# Substitutions in a nanobody against ribosomal protein uL22

The nanobody covers a mostly helical surface of bacterial uL22, a protein of the large ribosomal subunit. Acidic side chains, a lysine and histidines sit there among small and branched hydrophobic residues.

Target sequence: MEAVAKLRNYPTSPRKMRLLADVIRGMDVEKALAILEHHPQHSSTPLYKLVRSAVSNWEQKNEGKSAADSALLVKTVFVDGGRVLKRMLPAPQGRAYRVRKRSNHVTVIVDQK

Starting nanobody: QVQLQESGGGLVQAGGSLRLSCAVSGSISSILYGGWYRQAPGKQREFVASIHSSGRTRYRDSVKGRFTISRDNAKNTVYLQMNSLKPEDTAVYYCNALLTLPWDPGRFYDYWGQGTQVTVSS

Modelled complex:
Amino acid sequence: MEAVAKLRNYPTSPRKMRLLADVIRGMDVEKALAILEHHPQHSSTPLYKLVRSAVSNWEQKNEGKSAADSALLVKTVFVDGGRVLKRMLPAPQGRAYRVRKRSNHVTVIVDQK
Amino acid sequence: QVQLQESGGGLVQAGGSLRLSCAVSGSISSILYGGWYRQAPGKQREFVASIHSSGRTRYRDSVKGRFTISRDNAKNTVYLQMNSLKPEDTAVYYCNALLTLPWDPGRFYDYWGQGTQVTVSS
């Protein structure tokens, strides 16, 4: 039985998060965790925690099975655009301009093969 | 410089045992992850077992209880003990490792071995 974990409105661009998601998609969970644990990008930390959460959820859904003794893989990872926060900032020469702050939603699904 | 060398494959009768070794040569700082994968002709490469630097292990369900992954950090070697072998275990077995190197501590490197043939006859 597959298990899901979701992260909502994390304040980074979806492109940066998608690069990490593409790296770990389809991997053995332990390989994915090792990559994320040591990856230099800041967005690797929330994705690491998200994968860990999905594994924990898998154990709760699959009573009688230990994730430690099961071949879990990152079955699905996808990143959607989240809330865009728009702000008005002063520009040089006195004219205001808009600044867009991007966020993303991330879904991780783990399961046995 | 850094190479993964598998050894210990071969031909064995069903019910037999083999021990695969994956020796990491060259100057490395640590092995973050060691894994074994296998590929039978005409099939996709599939996960067999993995071991994290913390010691956590995972196994494909079809090999759980028969295969044991381990590591020897002093020898920079990852092992796969395969017991109670079955004909369906016949495949080329590949070692995979994520490594850190002493001269580049902020980067990790993903290496694969060349593969070793395991053939289990009935």
């Amino acid at each position: 039985m597959e298990a899901v974990a979701k992260l909502r409105n994390y304040p980074t661009s979806p492109r940066k998060m998608r690069l990490l998601a593409d790296v770990i998609r389809g991997m053995d969970v332990e390989k994915a965790l090792a990559i994320l644990e040591h990856h230099p990008q800041h967005s690797s930390t929330p994705l690491y925690k998200l994968v860990r959460s999905a594994v924990s959820n898998w154990e709760q859904k699959n009573e009688g099975k230990s994730a430690a003794d099961s071949a879990l893989l990152v079955k699905t990872v996808f990143v959607d655009g989240g809330r865009v926060l728009k702000r008005m900032l002063p520009a040089p020469q006195g004219r205001a301009y808009r600044v867009r702050k991007r966020s993303n939603h991330v879904t991780v699904i783990v399961d046995q093969k | 410089q850094v190479q993964l060398q598998e050894s210990g494959g071969g031909l064995v009768q069903a019910g037999g045992s083999l021990r695969l070794s994956c020796a990491v040569s060259g100057s490395i700082s640590s092995i973050l992850y060691g894994g074994w994968y296998r590929q039978a002709p005409g099939k996709q490469r599939e996960f067999v077992a993995s071991i994290h630097s913390s010691g956590r292990t995972r196994y494909r369900d079809s090999v759980k209880g028969r295969f044991t992954i381990s590591r020897d950090n002093a020898k920079n070697t990852v092992y796969l003990q395969m017991n109670s072998l079955k004909p369906e275990d016949t495949a080329v077995y590949y070692c995979n490792a994520l490594l850190t190197l002493p001269w580049d501590p902020g980067r990790f490197y993903d290496y694969w071995g060349q593969g070793t043939q395991v053939t289990v006859s009935s």

All structures and binding outcomes here are computed, and none comes from a measurement. Numbering runs sequentially along each chain, with no antibody scheme. Each round makes substitutions in the working design, the best nanobody so far, and is compared with it.

## Round 1: L to M at position 32, L to F at position 98

Binder L32 in CDR1 rests on target H38, and L98 in CDR3 on target I35. With both replaced, predicted binding is essentially unchanged, so the leucines stay. In a shifted pose, M32 adds target I35 and F98 adds target M27 and K31, but binder F108 leaves target I35 and H38. Gains and losses may cancel.

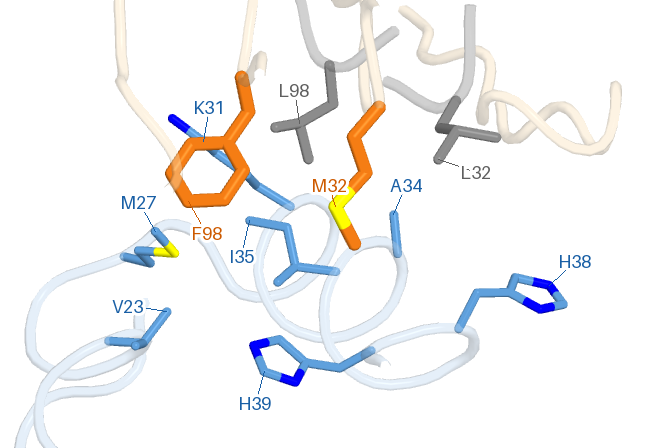
L to M at 32 and L to F at 98 near target K31, I35 and H38, with old side chains gray, new ones orange and target residues blue. Throughout, dashed lines are the polar contacts of just the one model drawn; the description keeps to bonds found in a majority of the models.

## Round 2: Y to I at position 33

Binder Y33 in CDR1 hydrogen-bonds to target D28 and lies against E30 and K31. The variant scores about level and is not kept. I33 moves to target A34, while binder L32 picks up target A34 and I35. The new hydrophobic packing perhaps offsets the lost hydrogen bond.

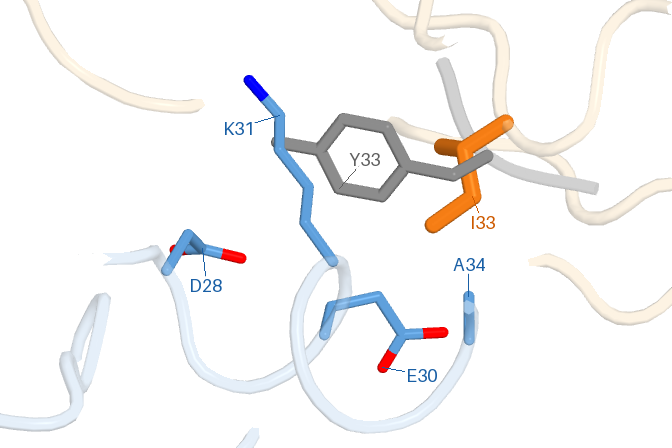
Y to I at 33, with target D28, E30, K31 and A34.

## Round 3: L to D at position 98

Binder L98 makes a nonpolar contact with target I35. The aspartate variant is expected to be a much weaker binder and is dropped. It cannot be placed reliably on the target, probably because burying a carboxylate against isoleucine costs hydration and returns little.

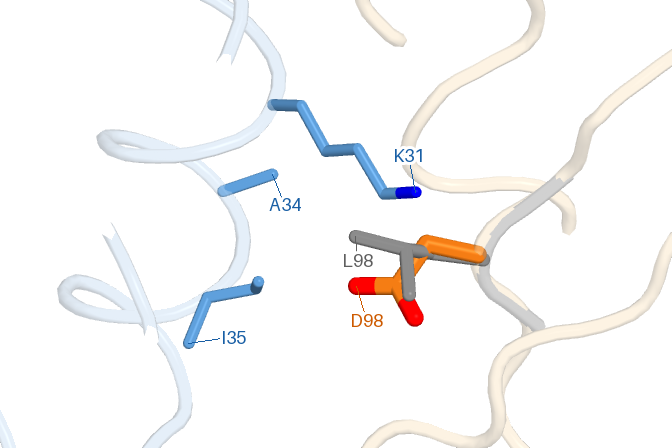
L to D at 98, laid onto the earlier pose beside target K31, A34 and I35.

## Round 4: L to E at position 98, F to L at position 108

Both CDR3 residues touch target I35, and binder F108 also meets target H38 and H39. Predicted binding is reduced, the pose is uncertain, and the pair is discarded. An acid at 98 is again a plausible cause, though the lost ring at 108 could contribute.

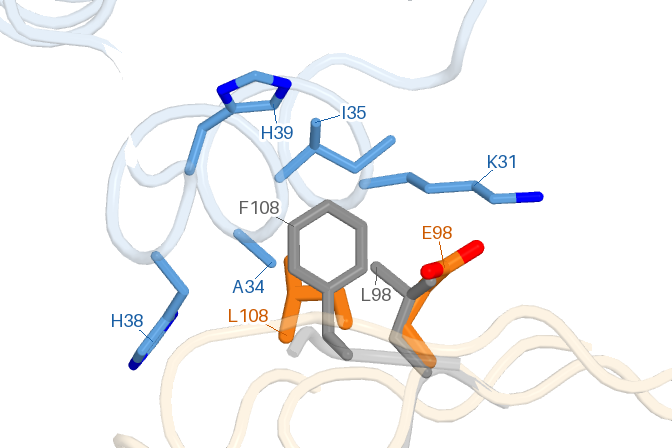
L to E at 98 and F to L at 108, laid onto the earlier pose near target I35, H38 and H39.

## Round 5: S to Q at position 50, D to R at position 110

Binder S50 in CDR2 hydrogen-bonds to target D28, and D110 in CDR3 forms a salt bridge with target K31. This variant falls far behind in the prediction and is set aside. No dependable pose emerges. Arginine may repel the lysine, and glutamine may be too long for the serine's space, but the two effects cannot be separated.

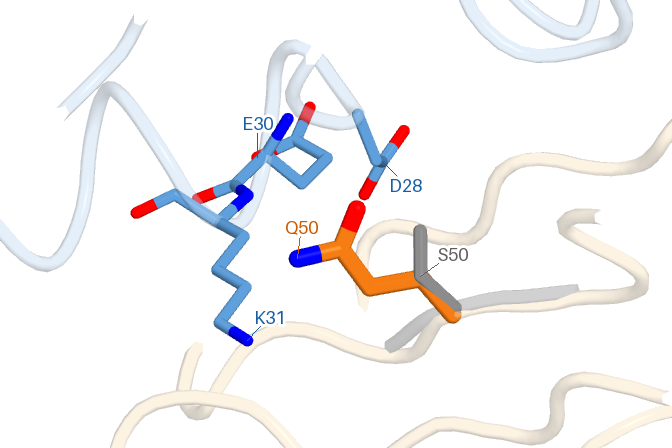
S to Q at 50, laid onto the earlier pose with target D28, E30 and K31.

## Round 6: H to L at position 52

Binder H52 in CDR2 sits on target A34 and hydrogen-bonds to E37. The modelled interface improves greatly, making this the working design. L52 keeps the A34 contact as the pose shifts. Binder S54 takes over the bond to target E37, binder L32 gains target I35, and framework F47 reaches target A68, though binder F108 leaves target H38. Leucine likely suits the alanine's methyl group better than a polar ring does.

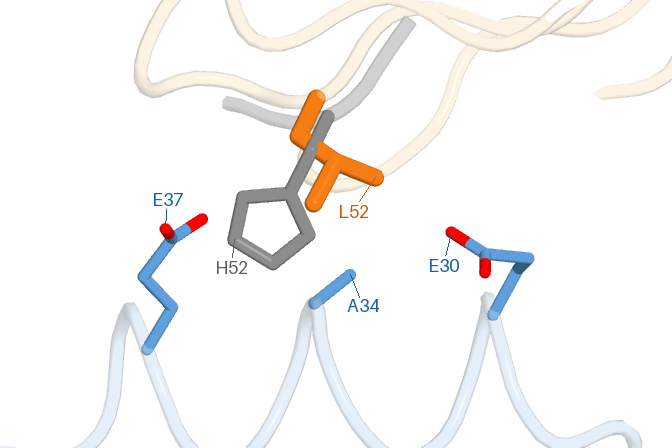
H to L at 52, with the old binder laid onto the new pose by target E30, A34 and E37.

## Round 7: F to Y at position 108

Binder F108 now lies against target V23 and I35. Predicted binding is about the same with tyrosine, so phenylalanine remains. Y108 keeps that packing and hydrogen-bonds to target H39, a bond that may only repay the cost of taking the hydroxyl out of water.

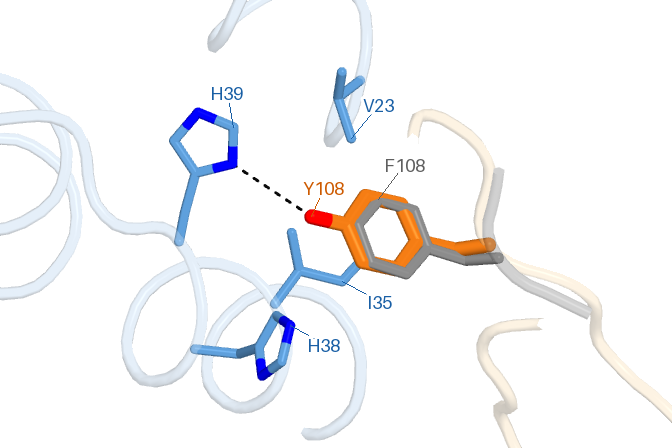
F to Y at 108 among target V23, I35, H38 and H39.

## Round 8: L to H at position 32, R to W at position 58

Binder L32 touches target I35 and H38. In CDR2, R58 contacts target A68 and forms a salt bridge with E30. The variant scores far below the working design and is rejected. Its pose is unresolved. Either a polar ring beside target I35 or a bulky indole at 58 could be responsible.

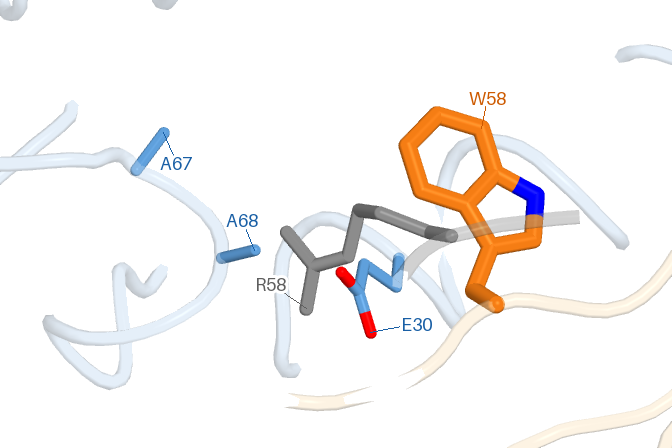
R to W at 58, with target E30, A67 and A68.

## Round 9: N to Y at position 96

Binder N96 in CDR3 hydrogen-bonds to target K31. The modelled interface deteriorates sharply, so asparagine stays. Y96 still bonds to the lysine and also leans on it, while binder Y33 trades target K31 for A34. Crowding is possible, but these contacts do not explain so large a drop.

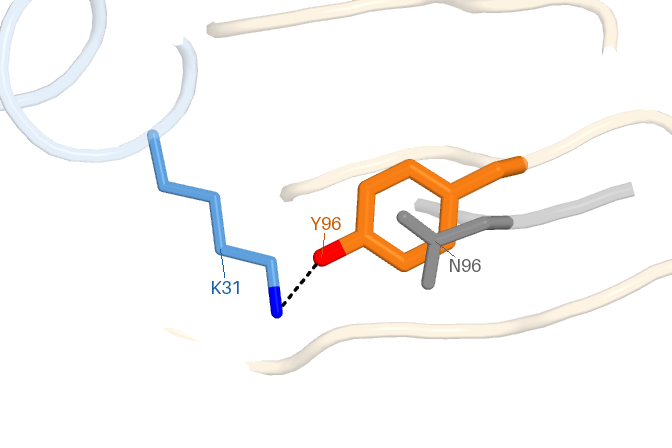
N to Y at 96 beside target K31.

## Round 10: S to R at position 54, R to S at position 58

In CDR2, binder S54 hydrogen-bonds to target E37, while R58 pairs with target E30 and touches A68. The variant comes out ahead in the prediction and becomes the working design. R54 lies against target E37 and bonds to it through its backbone. Binder S53 also bonds to E37, and binder L52 extends to target L33 and E37. S58 only grazes its neighbours. A closer fit around E37 may outweigh the lost salt bridge, though neither substitution is tested alone.

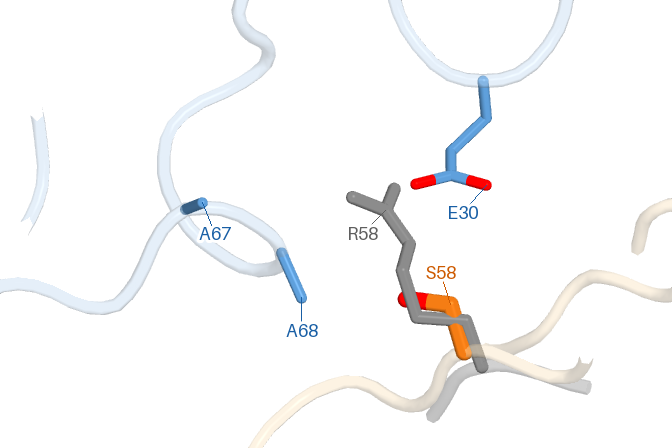
R to S at 58, with target E30, A67 and A68.

## Round 11: L to S at position 32, Y to Q at position 33

Binder L32 covers target A34, I35 and H38, and Y33 rests on target E30 and K31. Predicted binding is greatly reduced, no reliable pose is found, and both substitutions are dropped. Making both residues smaller and polar probably strips CDR1 of its hydrophobic grip on the helix.

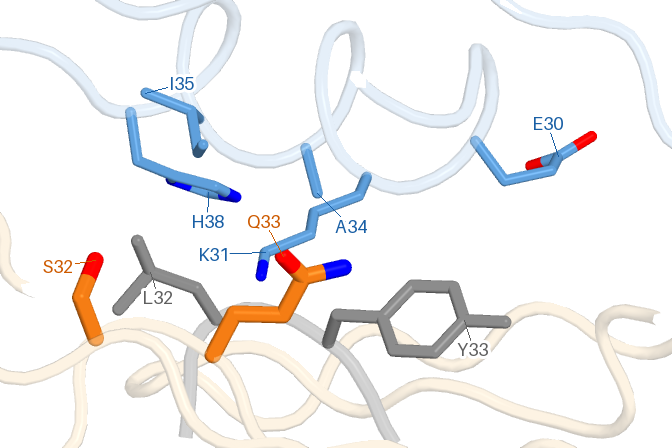
L to S at 32 and Y to Q at 33, with target E30, K31, A34, I35 and H38.

## Round 12: L to Y at position 32, T to R at position 100

Binder L32 spans target A34, I35 and H38, while T100 in CDR3 just brushes H38. The result is expected to be a far weaker binder and is not kept. Y32 retains only target H38, and R100 finds no lasting partner. The ring may fit this patch poorly, although the arginine could share the blame.

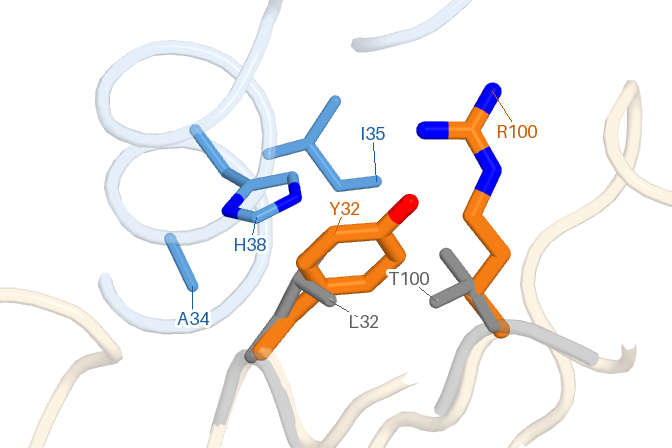
L to Y at 32 and T to R at 100 near target A34, I35 and H38.

## Round 13: S to L at position 58, F to Y at position 108

Binder S58 scarcely reaches target E30 and A68, and F108 sits on target V23 and I35. This pair scores above the working design and replaces it. L58 settles against target E30 and A68, Y108 keeps the ring's contacts, and binder L98 regains target K31. Tyrosine alone was neutral in round 7, which points toward the leucine filling a gap, though that comparison used an earlier design.

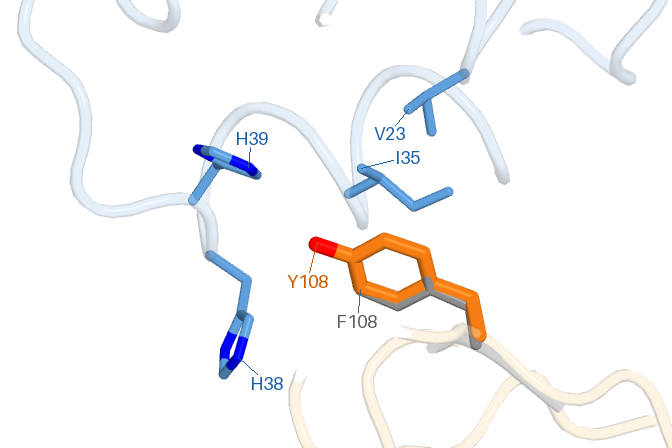
F to Y at 108, with target V23, I35, H38 and H39.

## Round 14: S to G at position 50, L to M at position 52

Binder S50 now only skims target E30, while L52 contacts target L33, A34 and E37. Predicted binding is reduced, so neither substitution is adopted. G50 makes no consistent contact, M52 keeps target A34 but swaps L33 and E37 for E30, and binder S53 loses its bonds to target E37. Unbranched methionine or flexible glycine may unsettle CDR2.

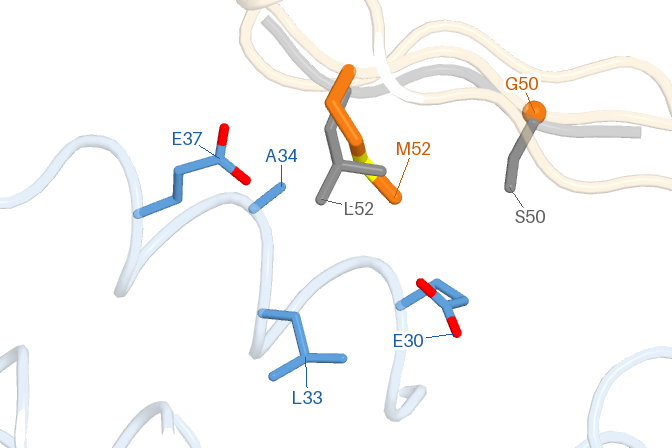
S to G at 50 and L to M at 52, with target E30, L33, A34 and E37.

## Round 15: L to Y at position 52, Y to V at position 108

Binder L52 lies on target L33, A34 and E37, and Y108 on target V23 and I35. The variant comes out behind in the prediction and is discarded. Y52 hydrogen-bonds to target E30 but leaves L33, and binder S53 and R54 lose their bonds to target E37, with S53 turning to H38. V108 no longer reaches target V23. Both a displaced CDR2 and thinner CDR3 packing could contribute.

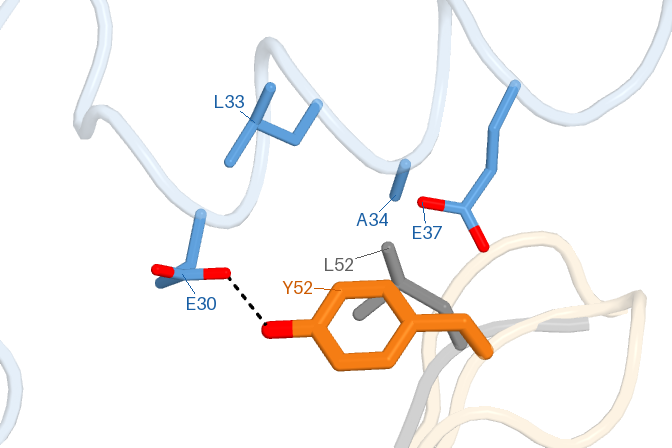
L to Y at 52 by target E30, L33, A34 and E37.

## Round 16: S to H at position 53

Binder S53 in CDR2 hydrogen-bonds to target E37 through both backbone and side chain. Predicted binding is practically unchanged, and serine stays. H53 keeps only the backbone bond, while binder R54 gains a bond to the backbone of target E37, which may compensate.

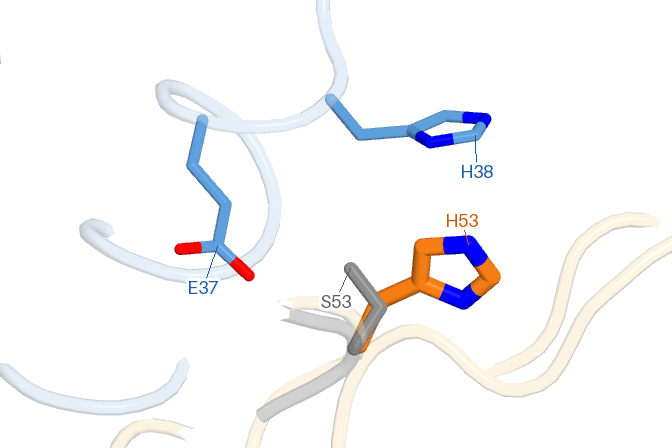
S to H at 53, with target E37 and H38.

## The resulting design

The best design overall comes from round 13. Relative to the start, it has H to L at position 52, S to R at position 54, R to L at position 58 and F to Y at position 108. It is expected to be a much stronger binder, and its interface is predicted with confidence.

Final nanobody: QVQLQESGGGLVQAGGSLRLSCAVSGSISSILYGGWYRQAPGKQREFVASILSRGRTLYRDSVKGRFTISRDNAKNTVYLQMNSLKPEDTAVYYCNALLTLPWDPGRYYDYWGQGTQVTVSS

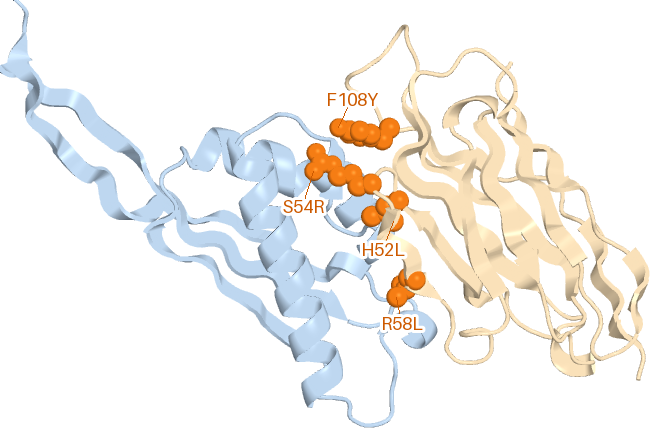
The final complex, with the target pale blue, the binder pale orange and side chains that differ from the start as orange spheres.

## What this target wants

The predictions favor hydrophobic cover over target V23, L33, A34 and I35. Leucine at binder 52 has the clearest support, alongside leucines at 32 and 98 and either phenylalanine or tyrosine at 108. Methionine at 32 with phenylalanine at 98 is tolerated, as is isoleucine at 33. Leucine at binder 58 suits the spot between target E30 and A68, without needing a salt bridge there.

Polar contacts surround this core in the model. Binder N96 and D110 hold target K31, and the backbones of binder 53 and 54 bond to target E37. Binder R56 pairs with target E30, and framework R60 with target D69, though neither is varied.

The predictions argue most directly against aspartate at binder 98 and tyrosine at 96. Evidence from paired substitutions also cautions against polar residues at 32, a positive charge at 110, and methionine or tyrosine at 52. An added hydrogen bond is not enough by itself to improve predicted binding.